# Side-chain swaps in a minibinder against a Eubacteriaceae metal-binding protein

The target is a metal-binding protein from Eubacteriaceae bacterium: MANYAFFQHTKCEFFPCHSGIKKEQFNCLFCYCPLYLYADCPGKYQMIGNIKDCSDCTWVHEKDNYKKIVKNIKSRY

The starting minibinder is: GKISKRFLRRQLRRLKIRVRAFKTAKSPRRRNRLWSDVMKGAAFILALIEDRDDKEARRIKRALKSLLESGNEESTEKQDEIVDAFARFLN

A model of the two together, with the target as the first chain:
């Protein structure tokens, strides 16, 4: 795993902000998810009214998904 | 979709603004947040140009990777050195 593909903001008040991922595997690089505006993103979300609630999404924070996330970002921009 | 040179330049300018804000921030709380914002901005741009391998793209990717590889640095003085070096590479 490349050193530039993983970042933990351990001083964040909410770190780690999602359950279901081991702390050691939690990647903060895409915390403000670049895919938020896309209804067909690979992550998991629920709509609460018109708000996209990604609180159960672990996909974008998983260390091993870095290359998949990058590919998805490239396909949209 | 392949991004335009104009869009890439805009993203790099936005990242340079975050770097400048980090360098001028006085409170530890604000510096901590801006450090994270710089890393996330760098990761986004690196993702956008990951598959490009022209000379300019390789130069930018090297600078972004070097910055990101230093993301766990917590020393204020070393963080300042890291972002200063990054800003010089992108001039």
């Amino acid at each position: 795993m490349a050193n530039y593909a993983f970042f933990q903001h351990t001083k964040c008040e909410f770190f780690p902000c999602h359950s279901g991922i081991k702390k050691e595997q939690f990647n903060c690089l895409f915390c403000y998810c670049p895919l938020y505006l896309y209804a067909d993103c690979p992550g998991k979300y629920q709509m609460i009214g018109n708000i996209k609630d990604c609180s159960d999404c672990t996909w974008v924070h998983e260390k091993d998904n870095y290359k998949k996330i990058v590919k998805n970002i490239k396909s949209r921009y | 979709g392949k991004i335009s040179k104009r869009f890439l330049r805009r993203q790099l300018r936005r990242l340079k603004i975050r770097v400048r804000a980090f360098k001028t921030a006085k409170s530890p709380r604000r510096r901590n947040r801006l450090w994270s914002d710089v890393m996330k901005g760098a990761a986004f741009i690196l993702a956008l140009i990951e598959d490009r391998d022209d000379k300019e793209a390789r130069r930018i990717k090297r600078a972004l990777k070097s910055l990101l590889e230093s993301g766990n640095e917590e020393s204020t003085e070393k963080q300042d050195e890291i972002v200063d070096a990054f800003a010089r590479f992108l001039n």

All structures and binding outcomes here are computed predictions, and none is a laboratory measurement.

1. The first variant combines I3V and L68R. Binder I3, in the N-terminal loop, rests against target Y77, while L68 in helix 3 lies against target Y4. The predicted effect is strongly negative, and the starting design remains the current lead. No reliable binding pose emerges. Shortening one nonpolar contact or putting a charge beside an aromatic ring could be responsible.

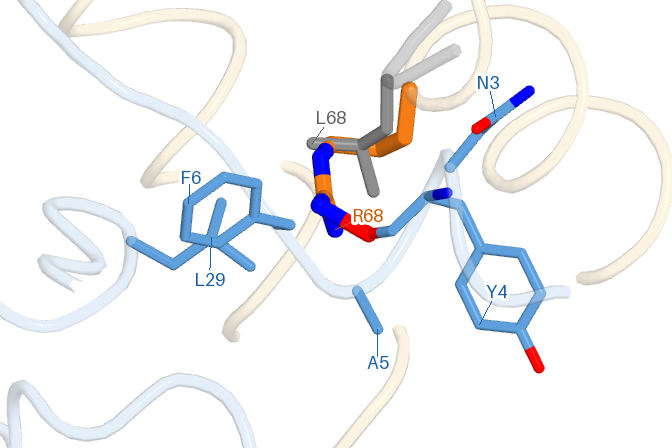
L68R near target N3, Y4 and L29, with the old side chain gray, the new one orange and the target's residues blue. Only one of the repeated predictions is pictured each time, with dashes for its possible hydrogen bonds; some don't hold up in repeat predictions, and the text doesn't count them.

2. Next come D37E and E50K. Binder D37 in helix 2 only grazes target Y32, whereas E50, in the following loop, touches target V70 and forms a salt bridge with K74. The variant is predicted to bind much more weakly and is dropped. Its position on the target is uncertain. The charge reversal is the likelier cause, since it would replace attraction to target K74 with repulsion.

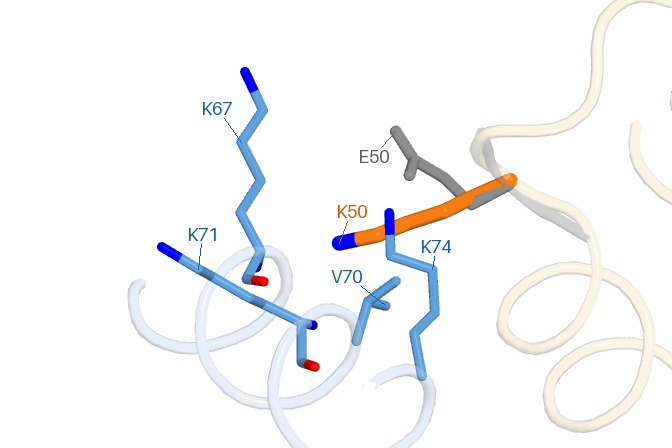
E50K, overlaid on the earlier design's pose, near target V70 and K74.

3. This variant pairs L48M with L68E. Binder L48 in helix 2 contacts target Y77, and L68 contacts target Y4. It is far inferior by the score, so neither swap is kept. The model finds no convincing complex. Methionine preserves the nonpolar character of position 48, which casts more suspicion on the glutamate, a group that is costly to shield from water against a ring.

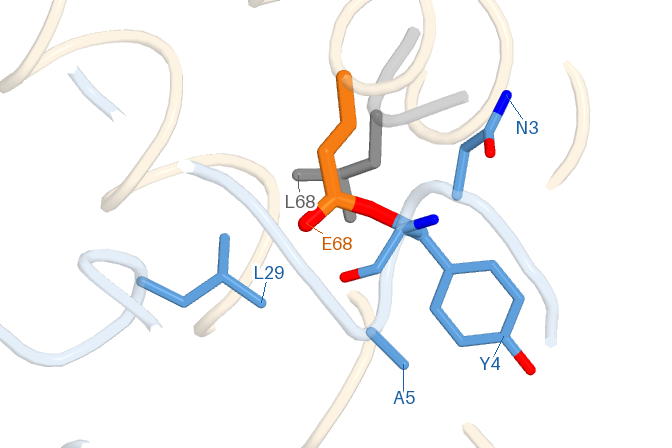
L68E beside target Y4 and L29.

4. A43R and L68K are tested together. Binder A43 in helix 2 sits against target L29, and L68 against target Y4. The pair is predicted to weaken binding severely and is discarded. There is no dependable pose to inspect, but arginine may not fit in the space of an alanine, and lysine again brings a charge toward target Y4.

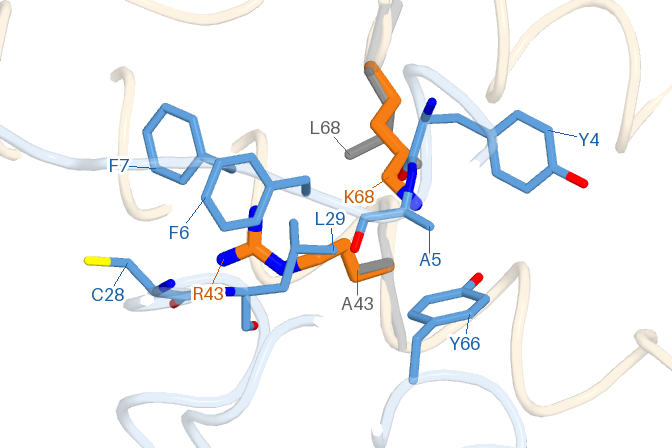
A43R and L68K, overlaid on the earlier design's pose, near target Y4, F6 and L29.

5. The swaps here are N32D and E69S. Binder N32 in helix 2 hydrogen-bonds to target H9 and lies against H9 and K11, while E69 in helix 3 contacts target N3 and Y4. The predicted effect is positive, and this variant becomes the current lead. D32 keeps the hydrogen bond and the K11 contact, and its negative charge plausibly suits that lysine. S69 only brushes its neighbors, and binder G1 loses a backbone hydrogen bond to target K74. Either swap could supply the gain.

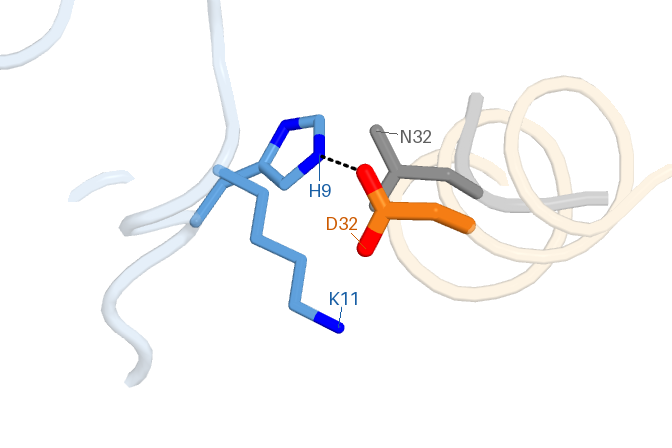
N32D beside target H9 and K11.

6. D32Y and R33K alter adjacent positions in helix 2. Binder D32 bonds to target H9 and touches K11, while R33 hardly reaches H9. This variant is predicted to bind more weakly, and the lead stands. Y32 of the binder lies against both target residues without the hydrogen bond, and K33 makes no lasting contact. A ring seems a poor substitute for a small acidic group here.

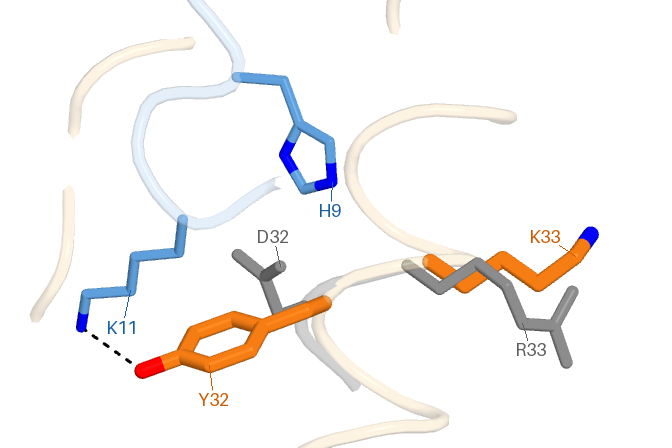
D32Y and R33K near target H9 and K11.

7. M39W and A47Y put aromatic rings into helix 2. Binder M39 contacts target F7, and A47 nestles against the target helix at V70 and I73. The variant scores as greatly inferior and is set aside. No trustworthy pose results. Both replacements are bulkier, and tyrosine in place of a closely packed alanine could hold the two helices apart.

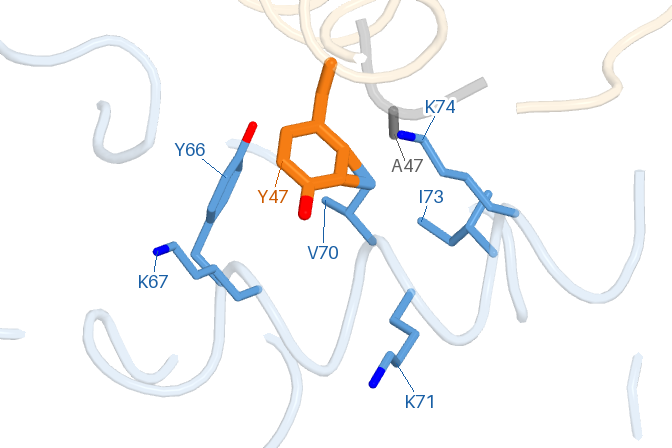
A47Y near target V70, I73 and K74.

8. This variant carries S36V and L68Y. Binder S36 in helix 2 touches target F7 and H9 and hydrogen-bonds to H9, while L68 meets target Y4. The predicted effect is heavily negative, so the lead is unchanged. V36 keeps the packing without the bond, Y68 reaches target N3 and Y4, and the binder shifts. New contacts form, including a backbone bond from binder S4 to target Y77, but binder D32 leaves H9 and K11, and binder W35 leaves target F7. Extra bulk at either site may displace the binder.

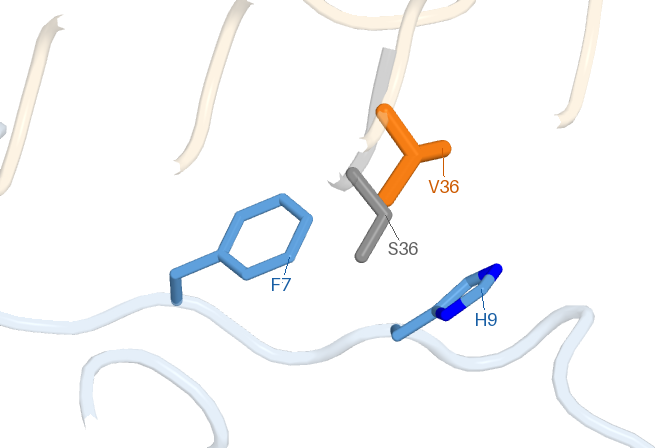
S36V beside target F7 and H9.

9. S36P and A43L both fall in helix 2, where binder S36 meets target F7 and H9, and A43 meets target L29. Together they are predicted to weaken binding sharply and are not retained. The model cannot place the binder with confidence. Proline tends to disrupt a helix, and leucine, although nonpolar like its target partner, may be too large for position 43.

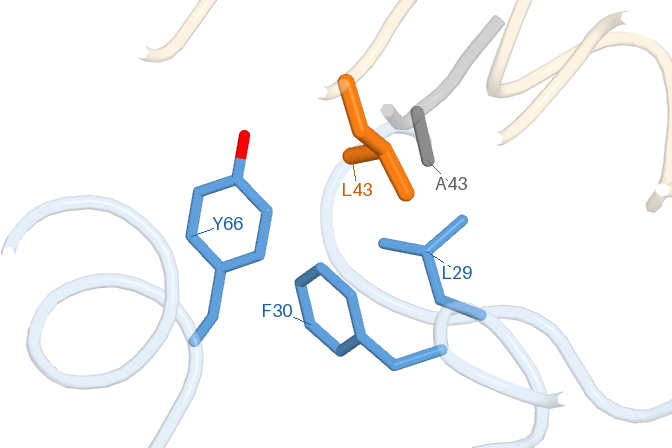
A43L near target L29, F30 and Y66.

10. K40E is paired with A43K. Binder K40 in helix 2 stretches along the target loop at C28, L29, C31 and Y32, and A43 also touches L29. Predicted binding is much weaker, and the variant is dropped. Its pose is unresolved. Glutamate offers less nonpolar chain to lay along this loop, and lysine would crowd another long, charged group into the alanine's place.

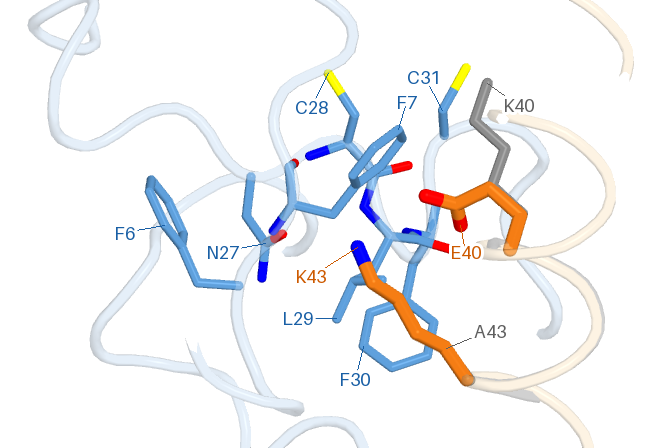
K40E and A43K, overlaid on the earlier design's pose, near target C28, L29 and C31.

11. I3L and L68N revisit the binder residues that touch target Y77 and Y4, respectively. The predicted effect is about neutral, and the current lead is kept. L3 only skims Y77, N68 still lies against Y4, and binder E50 loses its salt bridge to target K74. Unless the swaps offset each other, position 68 appears to accept an uncharged side chain of roughly leucine's size, even a polar one.

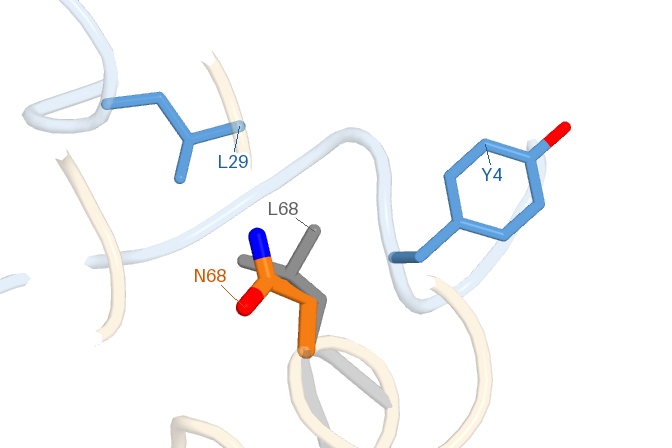
L68N beside target Y4 and L29.

12. The next swaps are F44Y and G71R. Binder F44 in helix 2 packs against target P34 and Y77, while G71, in the loop after helix 3, scarcely touches target F7. By the score the variant is far inferior, and it is not adopted. Y44 keeps P34 but trades packing for a hydrogen bond to Y77. R71 bonds to the backbone of target N3 and F6 and contacts both, along with F7, while binder W35 loses target F7. These mostly attractive contacts do not readily explain the result.

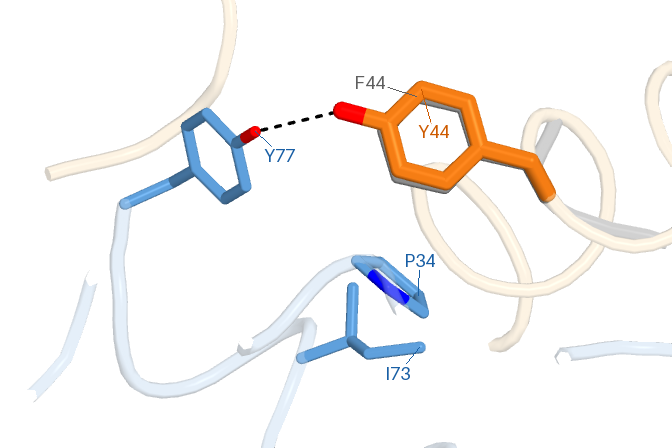
F44Y near target P34, I73 and Y77.

13. D32K is combined with K40L. Binder D32 engages target H9 and K11, and K40 runs along target C28, L29, C31 and Y32. The pair is predicted to weaken binding greatly and is discarded. K32 touches K11 without bonding to H9, and binder S36 also loses its H9 bond. L40 reaches target F7 but gives up both cysteines. Like charges meeting at K11, or reduced coverage of the loop, could account for the loss.

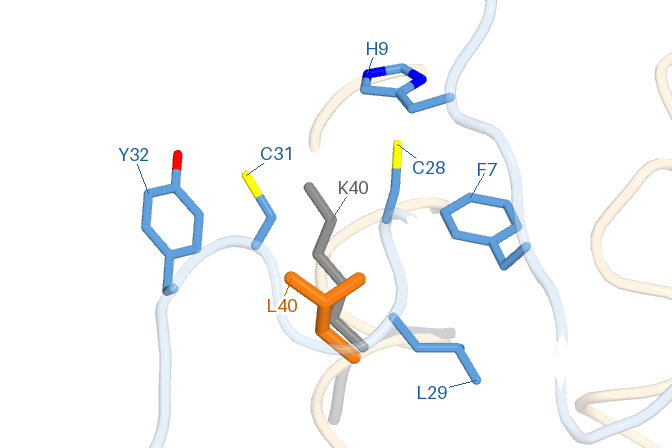
K40L near target F7, C28, L29, C31 and Y32.

14. G1S and K40Y follow. Binder G1, at the N-terminus, makes only glancing contact with target K74 and Y77, while K40 lines the target loop from C28 to Y32. This variant is predicted to bind more tightly and takes over as the current lead. Y40 keeps all the lysine's partners and adds target F7, and S1 settles against K74, although binder S36 loses its bond to target H9. A broad ring spanning this largely nonpolar patch is a plausible source of the gain, but the serine may contribute.

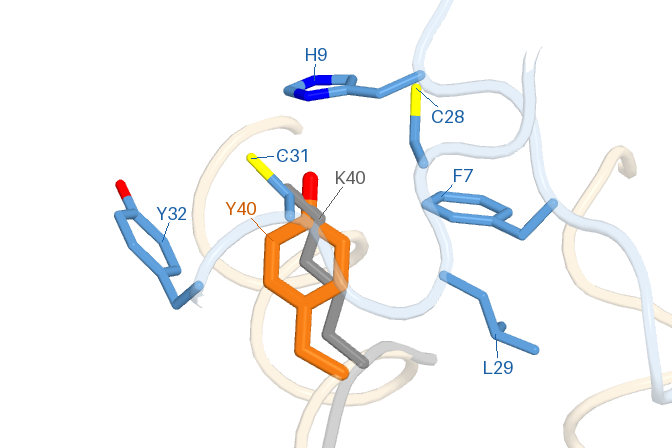
K40Y among target F7, C28, L29, C31 and Y32.

15. This variant introduces S36G and G71N. Binder S36 now simply rests against target F7 and H9, and G71 is barely within reach of target F7. The swaps are predicted to strengthen binding, and both pass into the new lead. N71 hydrogen-bonds to the backbone of target N3 and F6 and lies against F7. G36 has little contact, binder D32 now holds target H9 through a backbone hydrogen bond, and binder S1 leaves target K74. Arginine at 71 made similar bonds, so the benefit may depend on asparagine's compactness, the room freed by glycine, or the retention of F44.

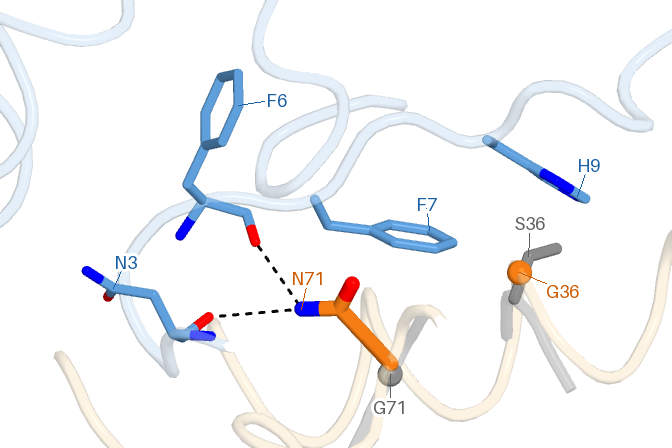
G71N and S36G near target N3, F6, F7 and H9.

16. A47G is tested with L68K. Binder A47 fits against target V70 and I73, and L68 against target Y4. The predicted effect is strongly negative, leaving the lead in place. No credible pose is found. Glycine removes the methyl group that meets the target and may loosen helix 2, while a charge at 68 has accompanied large predicted losses before.

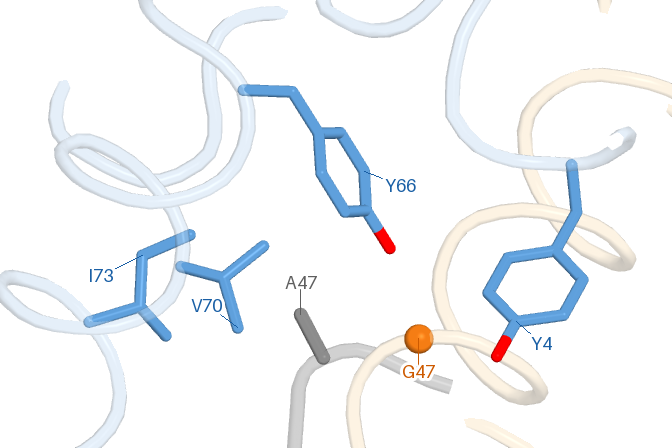
A47G near target Y66, V70 and I73.

17. Here A47G is joined by L48R. These neighboring binder residues contact target V70 and I73, and target Y77, respectively. The variant is predicted to bind far more weakly and is dropped. The model does not settle on a placement. Losing a methyl group and adding a charge would both erode the nonpolar face that helix 2 presents to this end of the target.

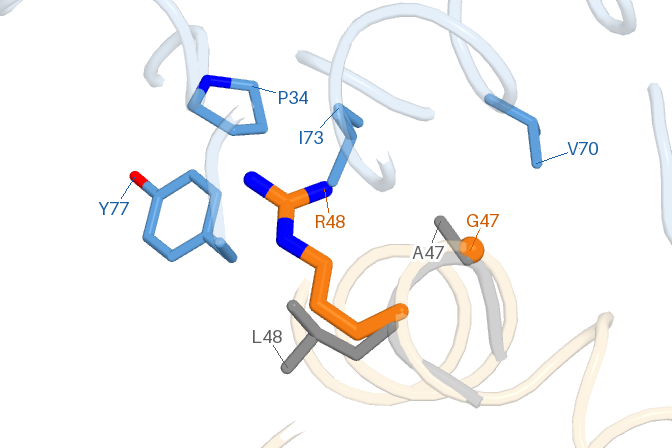
L48R and A47G, overlaid on the earlier design's pose, near target V70, I73 and Y77.

18. A47G now comes with D51Q. Binder A47 contacts target V70 and I73, while D51, in the loop after helix 2, touches target K74. The result is markedly inferior by the score, and the lead holds. The pose is again uncertain. Glutamine removes a negative charge near K74, but large predicted losses with different partner swaps point toward the glycine they share.

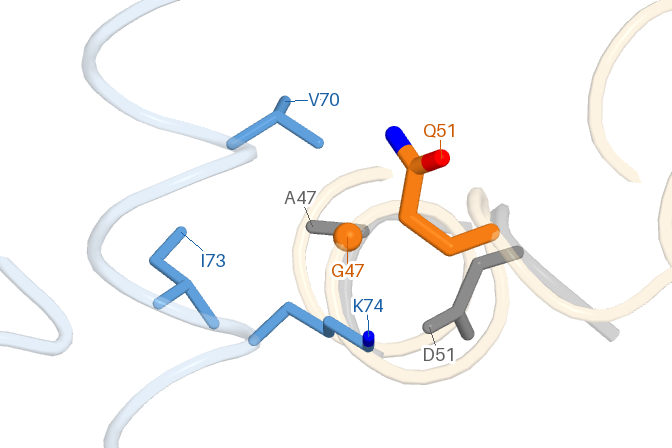
A47G and D51Q near target V70, I73 and K74.

19. F44L and L48F exchange side chains along helix 2. Binder F44 contacts target P34 and Y77, and L48 also contacts Y77. The exchange is predicted to weaken binding and is not kept. L44 reaches only P34, and F48 stays against Y77. Binder I3 loses Y77, while D51 gains a salt bridge to target K74. Reduced packing around Y77 probably outweighs that new attraction.

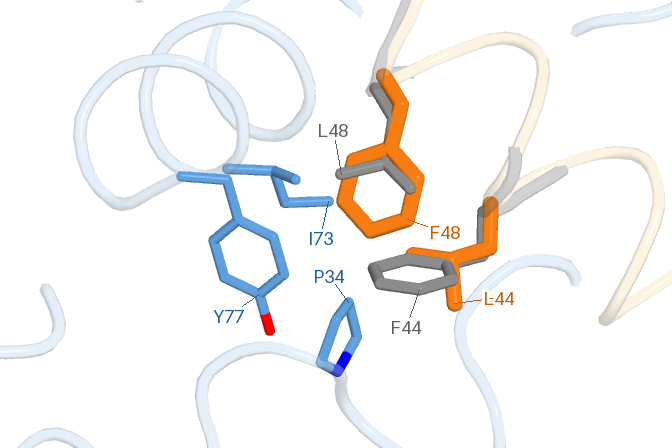
F44L and L48F near target P34, I73 and Y77.

The best design overall is variant 15, which carries G1S, N32D, S36G, K40Y, E69S and G71N. It has a confidently modelled interface and is predicted to bind much more tightly than the starting design.

Its sequence is: SKISKRFLRRQLRRLKIRVRAFKTAKSPRRRDRLWGDVMYGAAFILALIEDRDDKEARRIKRALKSLLSSNNEESTEKQDEIVDAFARFLN

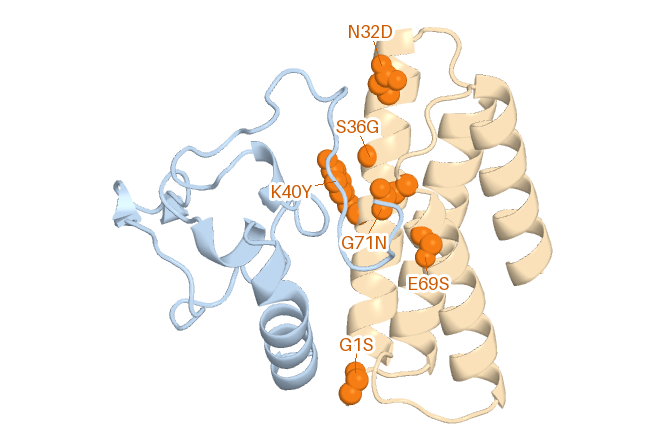
The final complex, with the target pale blue, the binder pale orange and the side chains that differ from the start shown as orange spheres.

Because the swaps came in pairs, the preferences of individual positions are inferences. The predictions favor a close-fitting, mostly nonpolar helix 2. Binder Y40 spreads a ring across target F7, C28, L29, C31 and Y32, with W35 and M39 also against target F7. Alanine suits position 43, facing target L29, and position 47, facing V70 and I73. Phenylalanine at 44 bridges target P34 and Y77, and binder I3, F7 and L48 complete the packing around Y77.

At the edges, the predictions favor aspartate at binder position 32 near target H9 and K11, and the acidic E50 and D51 near target K74. They also favor glycine at 36 together with asparagine at 71, which bonds to the target backbone. Target Y4, flanked by binder L46 and K65, is best met by a medium-sized, uncharged residue at 68.

The changes to avoid, on these predictions, are larger side chains at 43 or 47, glycine at 47, valine or proline at 36, a charge at 48 or 68, and lysine at 32 or 50, where it would face a target lysine.